Side-chain replacements in a nanobody designed against a bacterial nucleotide pyrophosphohydrolase

The starting design was a 113-residue nanobody (VHH) modelled against a bacterial nucleotide pyrophosphohydrolase. All structures and binding effects described here were computed, and none was measured.

Target sequence: MSLSALSRRARRVRELYAKLEIQRGGRPWSRAELAQGFVGDVGDLMKLLMAKDGRRPAAQLDAKLAHEFGDCLWCLLVLAEASDVDLAKAFNATMDELELRLAPKKRTKKL

Starting nanobody: DVQLVESGGGLVQPGGSLRLSCAASESKFGVSFMAWYRQGPGEQRELVAVIFFSDIKYYADSVKGRFTISRDNAKNMVYLLMSNLRPEDTAVYYCNRLDSGPWGQGTQVTVSS

Residues are numbered sequentially along each chain, without an antibody numbering scheme. The nanobody's CDR2 lay along a target helix, with F53 against R11, F52 against E15 and K19, Y58 against I22, and S54 hydrogen-bonded to E15. From CDR1, F33 touched the target's R14 and E15, while K28 and F29 sat by its D84. From CDR3, R97 formed a salt bridge with that same aspartate, and L98 and S100 met the target's P28 and R31. Each mutant was made from, and compared with, the best design so far, called the template.

(1) The first mutant combined F29→Y in CDR1 with Y58→G in CDR2. F29 had rested on the target's E81, D84 and V85, and Y58 on its I22. The mutant came out far behind in the prediction and could not be placed reliably. Glycine may have left I22 uncovered, although the added hydroxyl at position 29 could also have interfered.

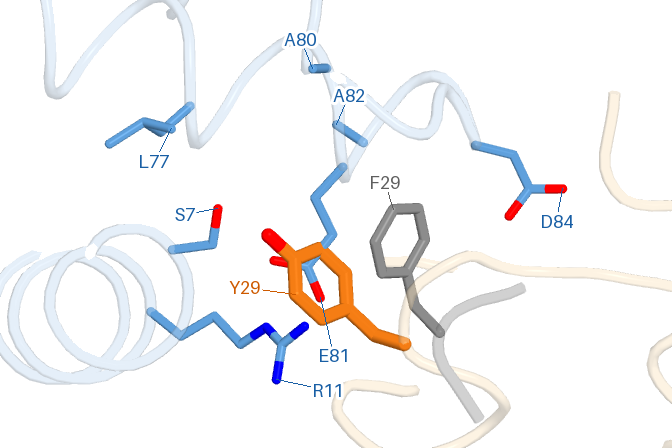
F29→Y laid onto the earlier pose near target E81 and D84, with the old side chain gray, the new one orange and target residues blue. The close-ups each come from a single predicted structure, whose polar contacts are dashed; the text follows the consensus of the predictions, so the two can differ.

(2) V31→W changed a CDR1 residue with no steady target contact, and Y58→L changed the ring lying on the target's I22. The prediction put this pair far behind, with no dependable binding geometry. Leucine may have been a poor substitute for a broad ring, or tryptophan too bulky for position 31.

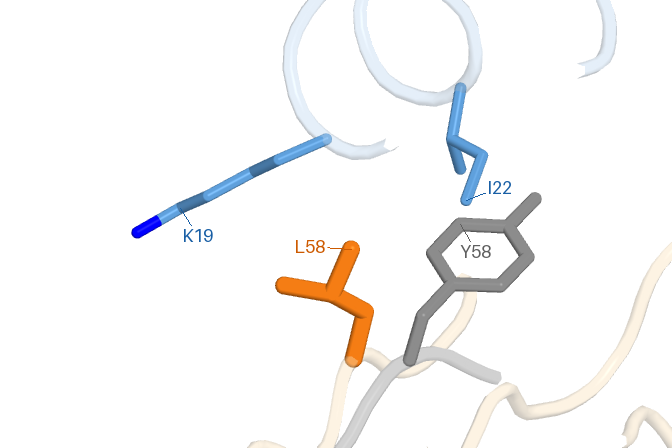
Y58→L beside target K19 and I22.

(3) F53→S in CDR2 was paired with S100→R in CDR3. The old residues had leaned on the target's R11 and R31, respectively. This mutant came out behind in the prediction, and its placement was uncertain. An arginine next to the target's R31 might have been repelled, but the two effects could not be separated.

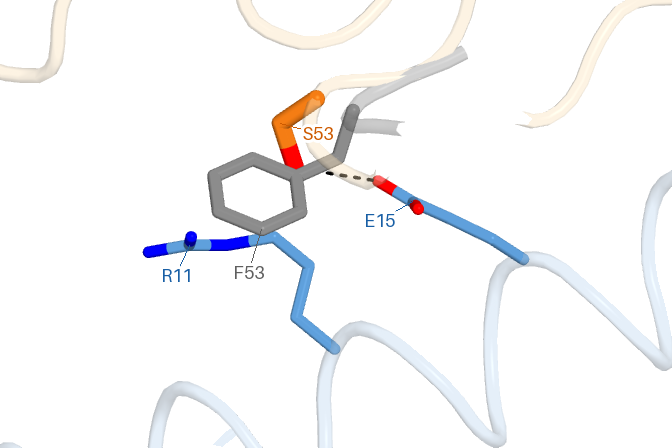
F53→S beside target R11 and E15.

(4) F53→S was next combined with F33→W. The ring of F53 had touched the target's R11, and that of F33 its R14 and E15. In the prediction the mutant came out far ahead, and it became the template. In a shifted pose, W33 kept the old contacts, reached A18 and P28, and hydrogen-bonded to E15, which S53 also engaged through both backbone and side chain. The nanobody's K28 gained a salt bridge with the target's D84, while its D1 and V2 lost their contacts with R31 and D84. The gain plausibly came from a larger ring and new hydrogen-bond donors around the glutamate, though neither replacement was tested alone.

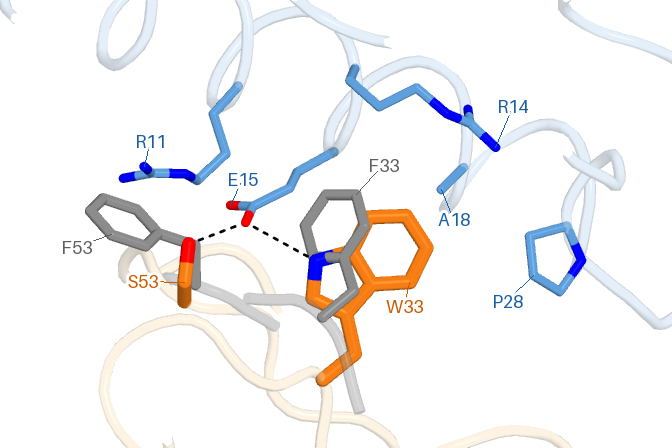
F33→W and F53→S among target R11, R14, E15, A18 and P28.

(5) On the new template, F52→I and Y58→D replaced two CDR2 rings. F52 had covered the target's E15, A18 and K19, and Y58 its I22 and Q23. The result fell far behind in the prediction, with no trustworthy pose. Both changes removed flat packing surface, and aspartate probably made a poor neighbour for the nonpolar I22.

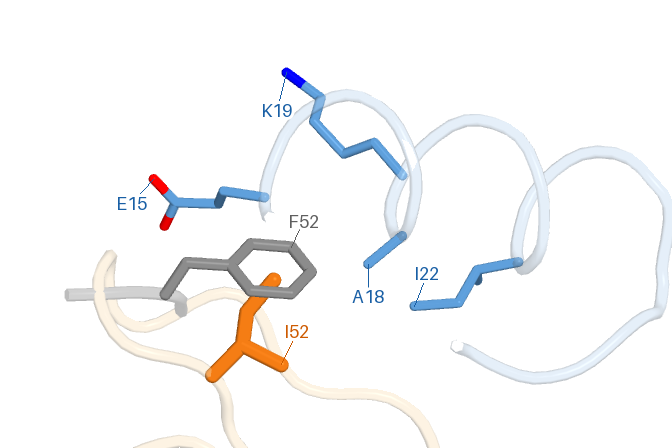
F52→I beside target E15, A18, K19 and I22.

(6) V31→T and D99→N were conservative changes at the rim, where V31 had only grazed the target's R11, and D99 its R27 and P28. The mutant came out about level in the prediction and was not carried forward. The new side chains made the same glancing contacts, suggesting that neither position contributed much.

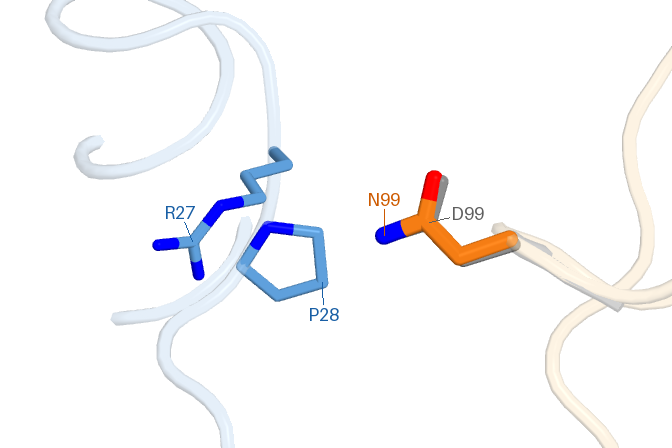
D99→N near target R27 and P28.

(7) W33→K and S54→T altered two hydrogen-bond partners of the target's E15; W33 had also lain against R14, A18 and P28. Together they came out far behind in the prediction, and no reliable complex emerged. Although lysine could in principle pair with E15, it lacked the indole's surface and would have brought positive charge near R14. Threonine's extra methyl group may also have mattered.

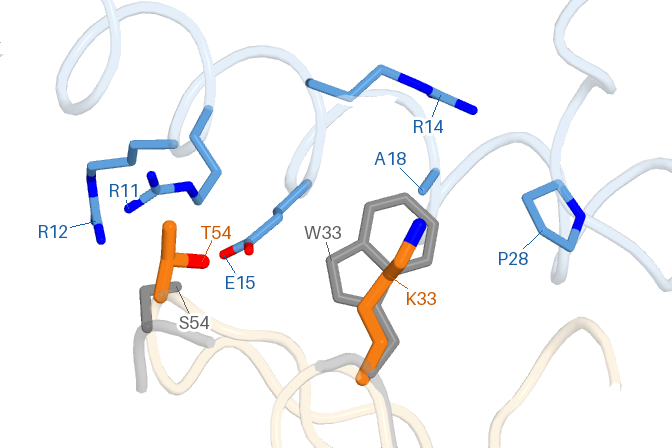
W33→K and S54→T laid onto the earlier pose, near target R14, E15, A18 and P28.

(8) F52→L and S53→L replaced the ring over the target's E15, A18 and K19 and a serine hydrogen-bonded to E15. The prediction placed this mutant behind the template. The nanobody shifted, so that L52 met A18 and I22, while L53 touched R11 and E15 but kept only the backbone hydrogen bond. Its I56 also left the target's R12, E15 and L16. Losing both the ring and the hydroxyl probably loosened the hold of CDR2 on the helix.

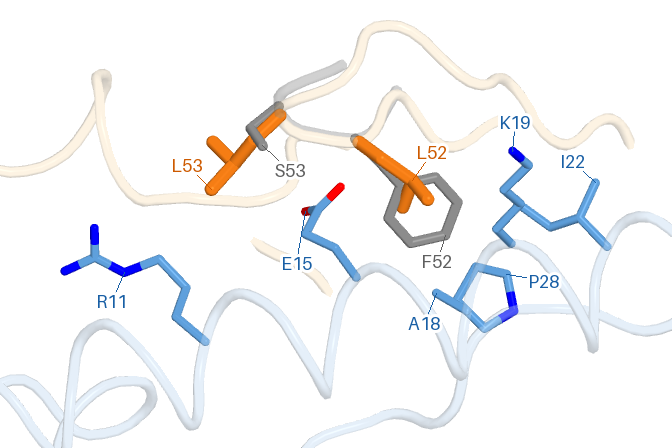
F52→L and S53→L near target R11, E15, A18 and I22, with the old binder laid onto the new pose.

(9) S53→P was made together with Y58→R. The serine had hydrogen-bonded to the target's E15, and the tyrosine had rested on I22 and Q23. This combination came out far behind in the prediction, without a credible pose. Proline has neither a hydroxyl nor a backbone NH to offer a glutamate, and arginine may have been unwelcome near the target's K19.

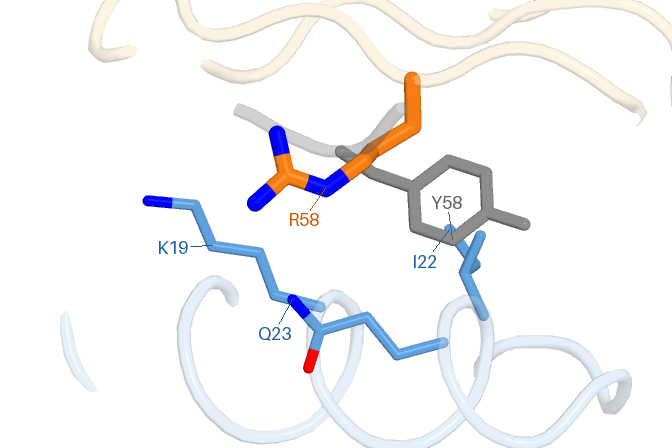
Y58→R beside target K19, I22 and Q23.

(10) V31→T was joined by V50→P in CDR2. The valines had merely brushed the target's R11 and I22, respectively. Far behind was where this mutant came out in the prediction. Neither new residue held a steady contact, and the nanobody's I56 and K57 lost the target's K19, although F52 and L98 gained I22. Since V31→T had been tolerated in mutant 6, proline was the likelier cause, perhaps by distorting the strand leading into CDR2.

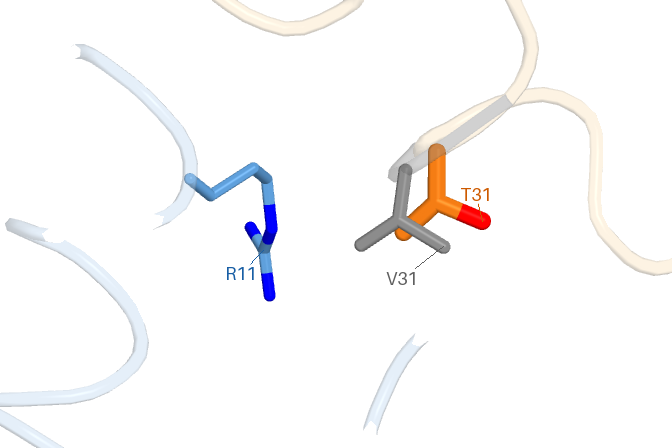
V31→T near target R11.

(11) F52→A and I56→L changed neighbouring patches of CDR2. F52 had lain over the target's E15, A18 and K19, and I56 along R12, E15, L16 and K19. The pair came out behind in the prediction. In a shifted pose, A52 hardly reached E15, and L56 took over the ring's former contacts along with I22. The W33 hydrogen bond and the S53 backbone bond to E15 disappeared, as did the K28 salt bridge with D84. Leucine apparently filled the vacancy at the expense of the polar network.

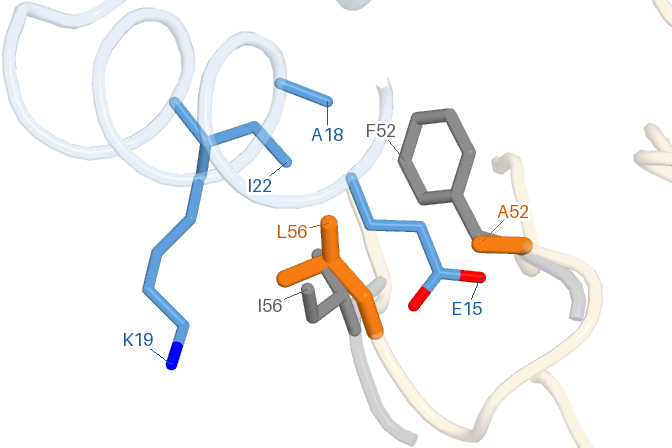
F52→A and I56→L near target E15, A18, K19 and I22, with the old binder laid onto the new pose.

(12) F52→L was paired with S54→K, replacing the ring on the target's E15, A18 and K19 and a serine hydrogen-bonded to E15. The prediction left this mutant far behind. It adopted a different pose, in which L52 lay against P28 and K54 had no lasting contact. Repulsion from the target's R11 and R12 may have compounded the loss of the ring.

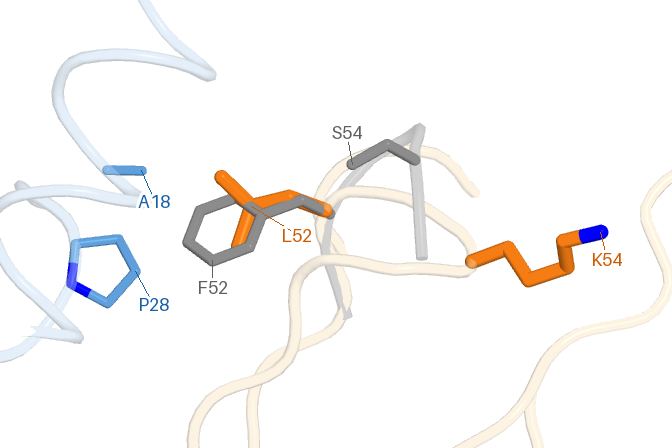
F52→L and S54→K with target A18 and P28, the old binder laid onto the new pose.

(13) S54→G removed a hydroxyl bonded to the target's E15, and D99→N changed a residue at the fringe of its R27 and P28. The mutant came out far behind in the prediction and had no well-defined placement. D99→N had been tolerated in mutant 6, so suspicion fell on glycine, which offered neither a side-chain bond nor packing and may have made the loop too flexible.

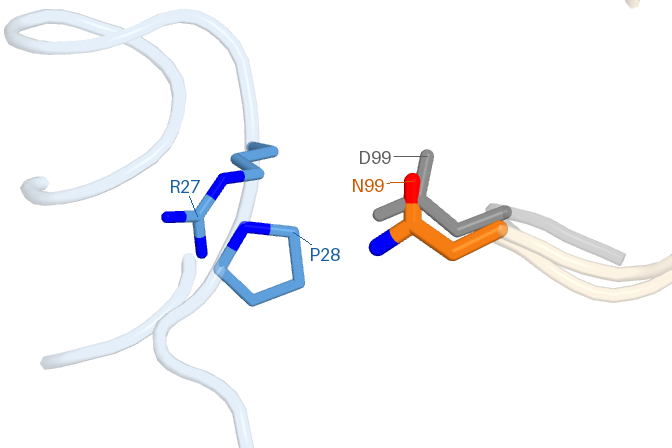
D99→N laid onto the earlier pose, near target R27 and P28.

(14) F52→W enlarged the ring on the target's E15, A18 and K19, while Y58→L removed the one on I22 and Q23. These replacements came out far behind in the prediction, and the pose was unreliable. Tryptophan may have crowded the helix, but Y58→L had also featured in the setback of mutant 2.

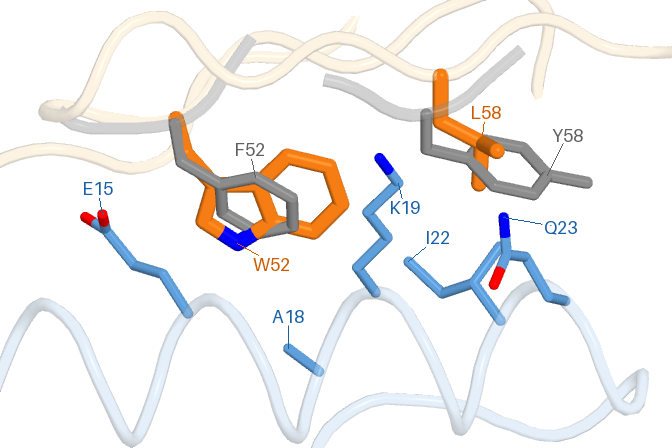
F52→W and Y58→L along target E15, A18, K19, I22 and Q23.

(15) F52→Y added a hydroxyl to the ring over the target's E15, A18 and K19, and S53→N lengthened a side chain hydrogen-bonded to E15. In the prediction this mutant came out behind. The pose changed, with Y52 trading K19 for P28, and N53 touching R11 while holding E15 through its backbone alone. The site may have had little room for either larger group.

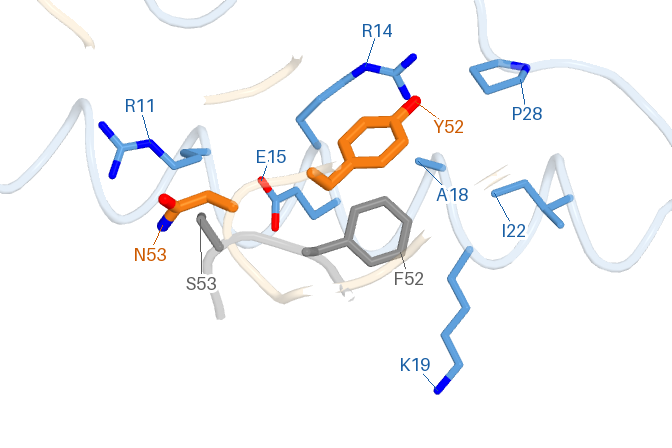
F52→Y and S53→N among target R11, E15, A18, K19 and P28.

(16) V31→T was combined with S54→F. The valine had skimmed the target's R11, and the serine had bonded to E15 through backbone and side chain. This mutant came out ahead in the prediction and became the template. T31 stayed marginal, whereas F54 kept the backbone bond and spread over R8, R11 and R12, the last of which the nanobody's I56 no longer touched. Aromatic rings can pack well against the long chains and flat, charged ends of arginines, and this probably outweighed the lost hydroxyl. The level result of mutant 6 also pointed to F54 as the main contributor.

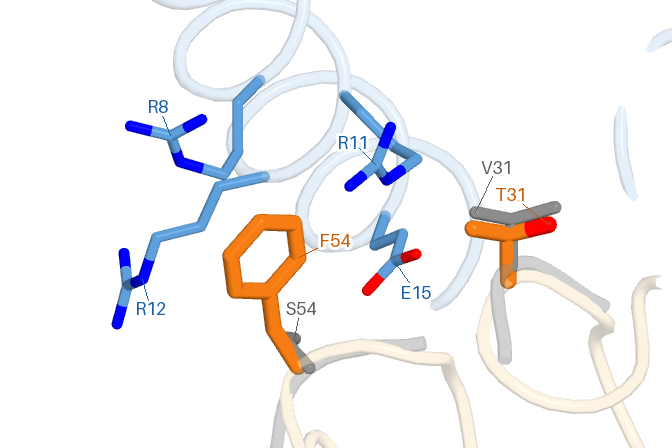
S54→F and V31→T near target R8, R11, R12 and E15.

Mutant 16 was the best design overall, carrying V31→T, F33→W, F53→S and S54→F. It came out far ahead of the starting design in the prediction, although its modelled interface was only moderately certain.

Final nanobody: DVQLVESGGGLVQPGGSLRLSCAASESKFGTSWMAWYRQGPGEQRELVAVIFSFDIKYYADSVKGRFTISRDNAKNMVYLLMSNLRPEDTAVYYCNRLDSGPWGQGTQVTVSS

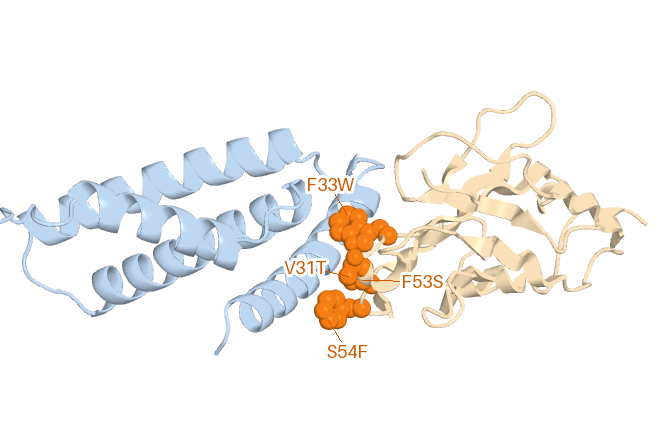
The whole final complex, with the target pale blue, the nanobody pale orange and the side chains that differ from the start as orange spheres.

The predictions favored a binder that followed the target helix from R8 to Q23 and surrounded E15 with hydrogen-bond donors. At nanobody position 33 they favored tryptophan, which bonded to E15 and spanned R14, A18 and P28. Position 53 suited a small serine, bonded in the final model to both E15 and R11, and position 54 suited an aromatic ring against the arginines, with its backbone still holding E15. Further along the helix, the preferred design kept F52 over A18 and K19, I56 against L16 and K19, the K57 backbone bonded to K19, and Y58 on I22 and Q23. At the edges, the nanobody's K28 paired with the target's D84 and its L98 rested on P28, while positions 31 and 99 appeared to tolerate conservative changes.

Because replacements always came in pairs, the preferences of individual positions remained inferences. With that caveat, the predictions weighed against replacing F52 or Y58, placing proline at 50 or 53, leaving position 54 without a side chain, and adding lysine or arginine opposite this already basic surface.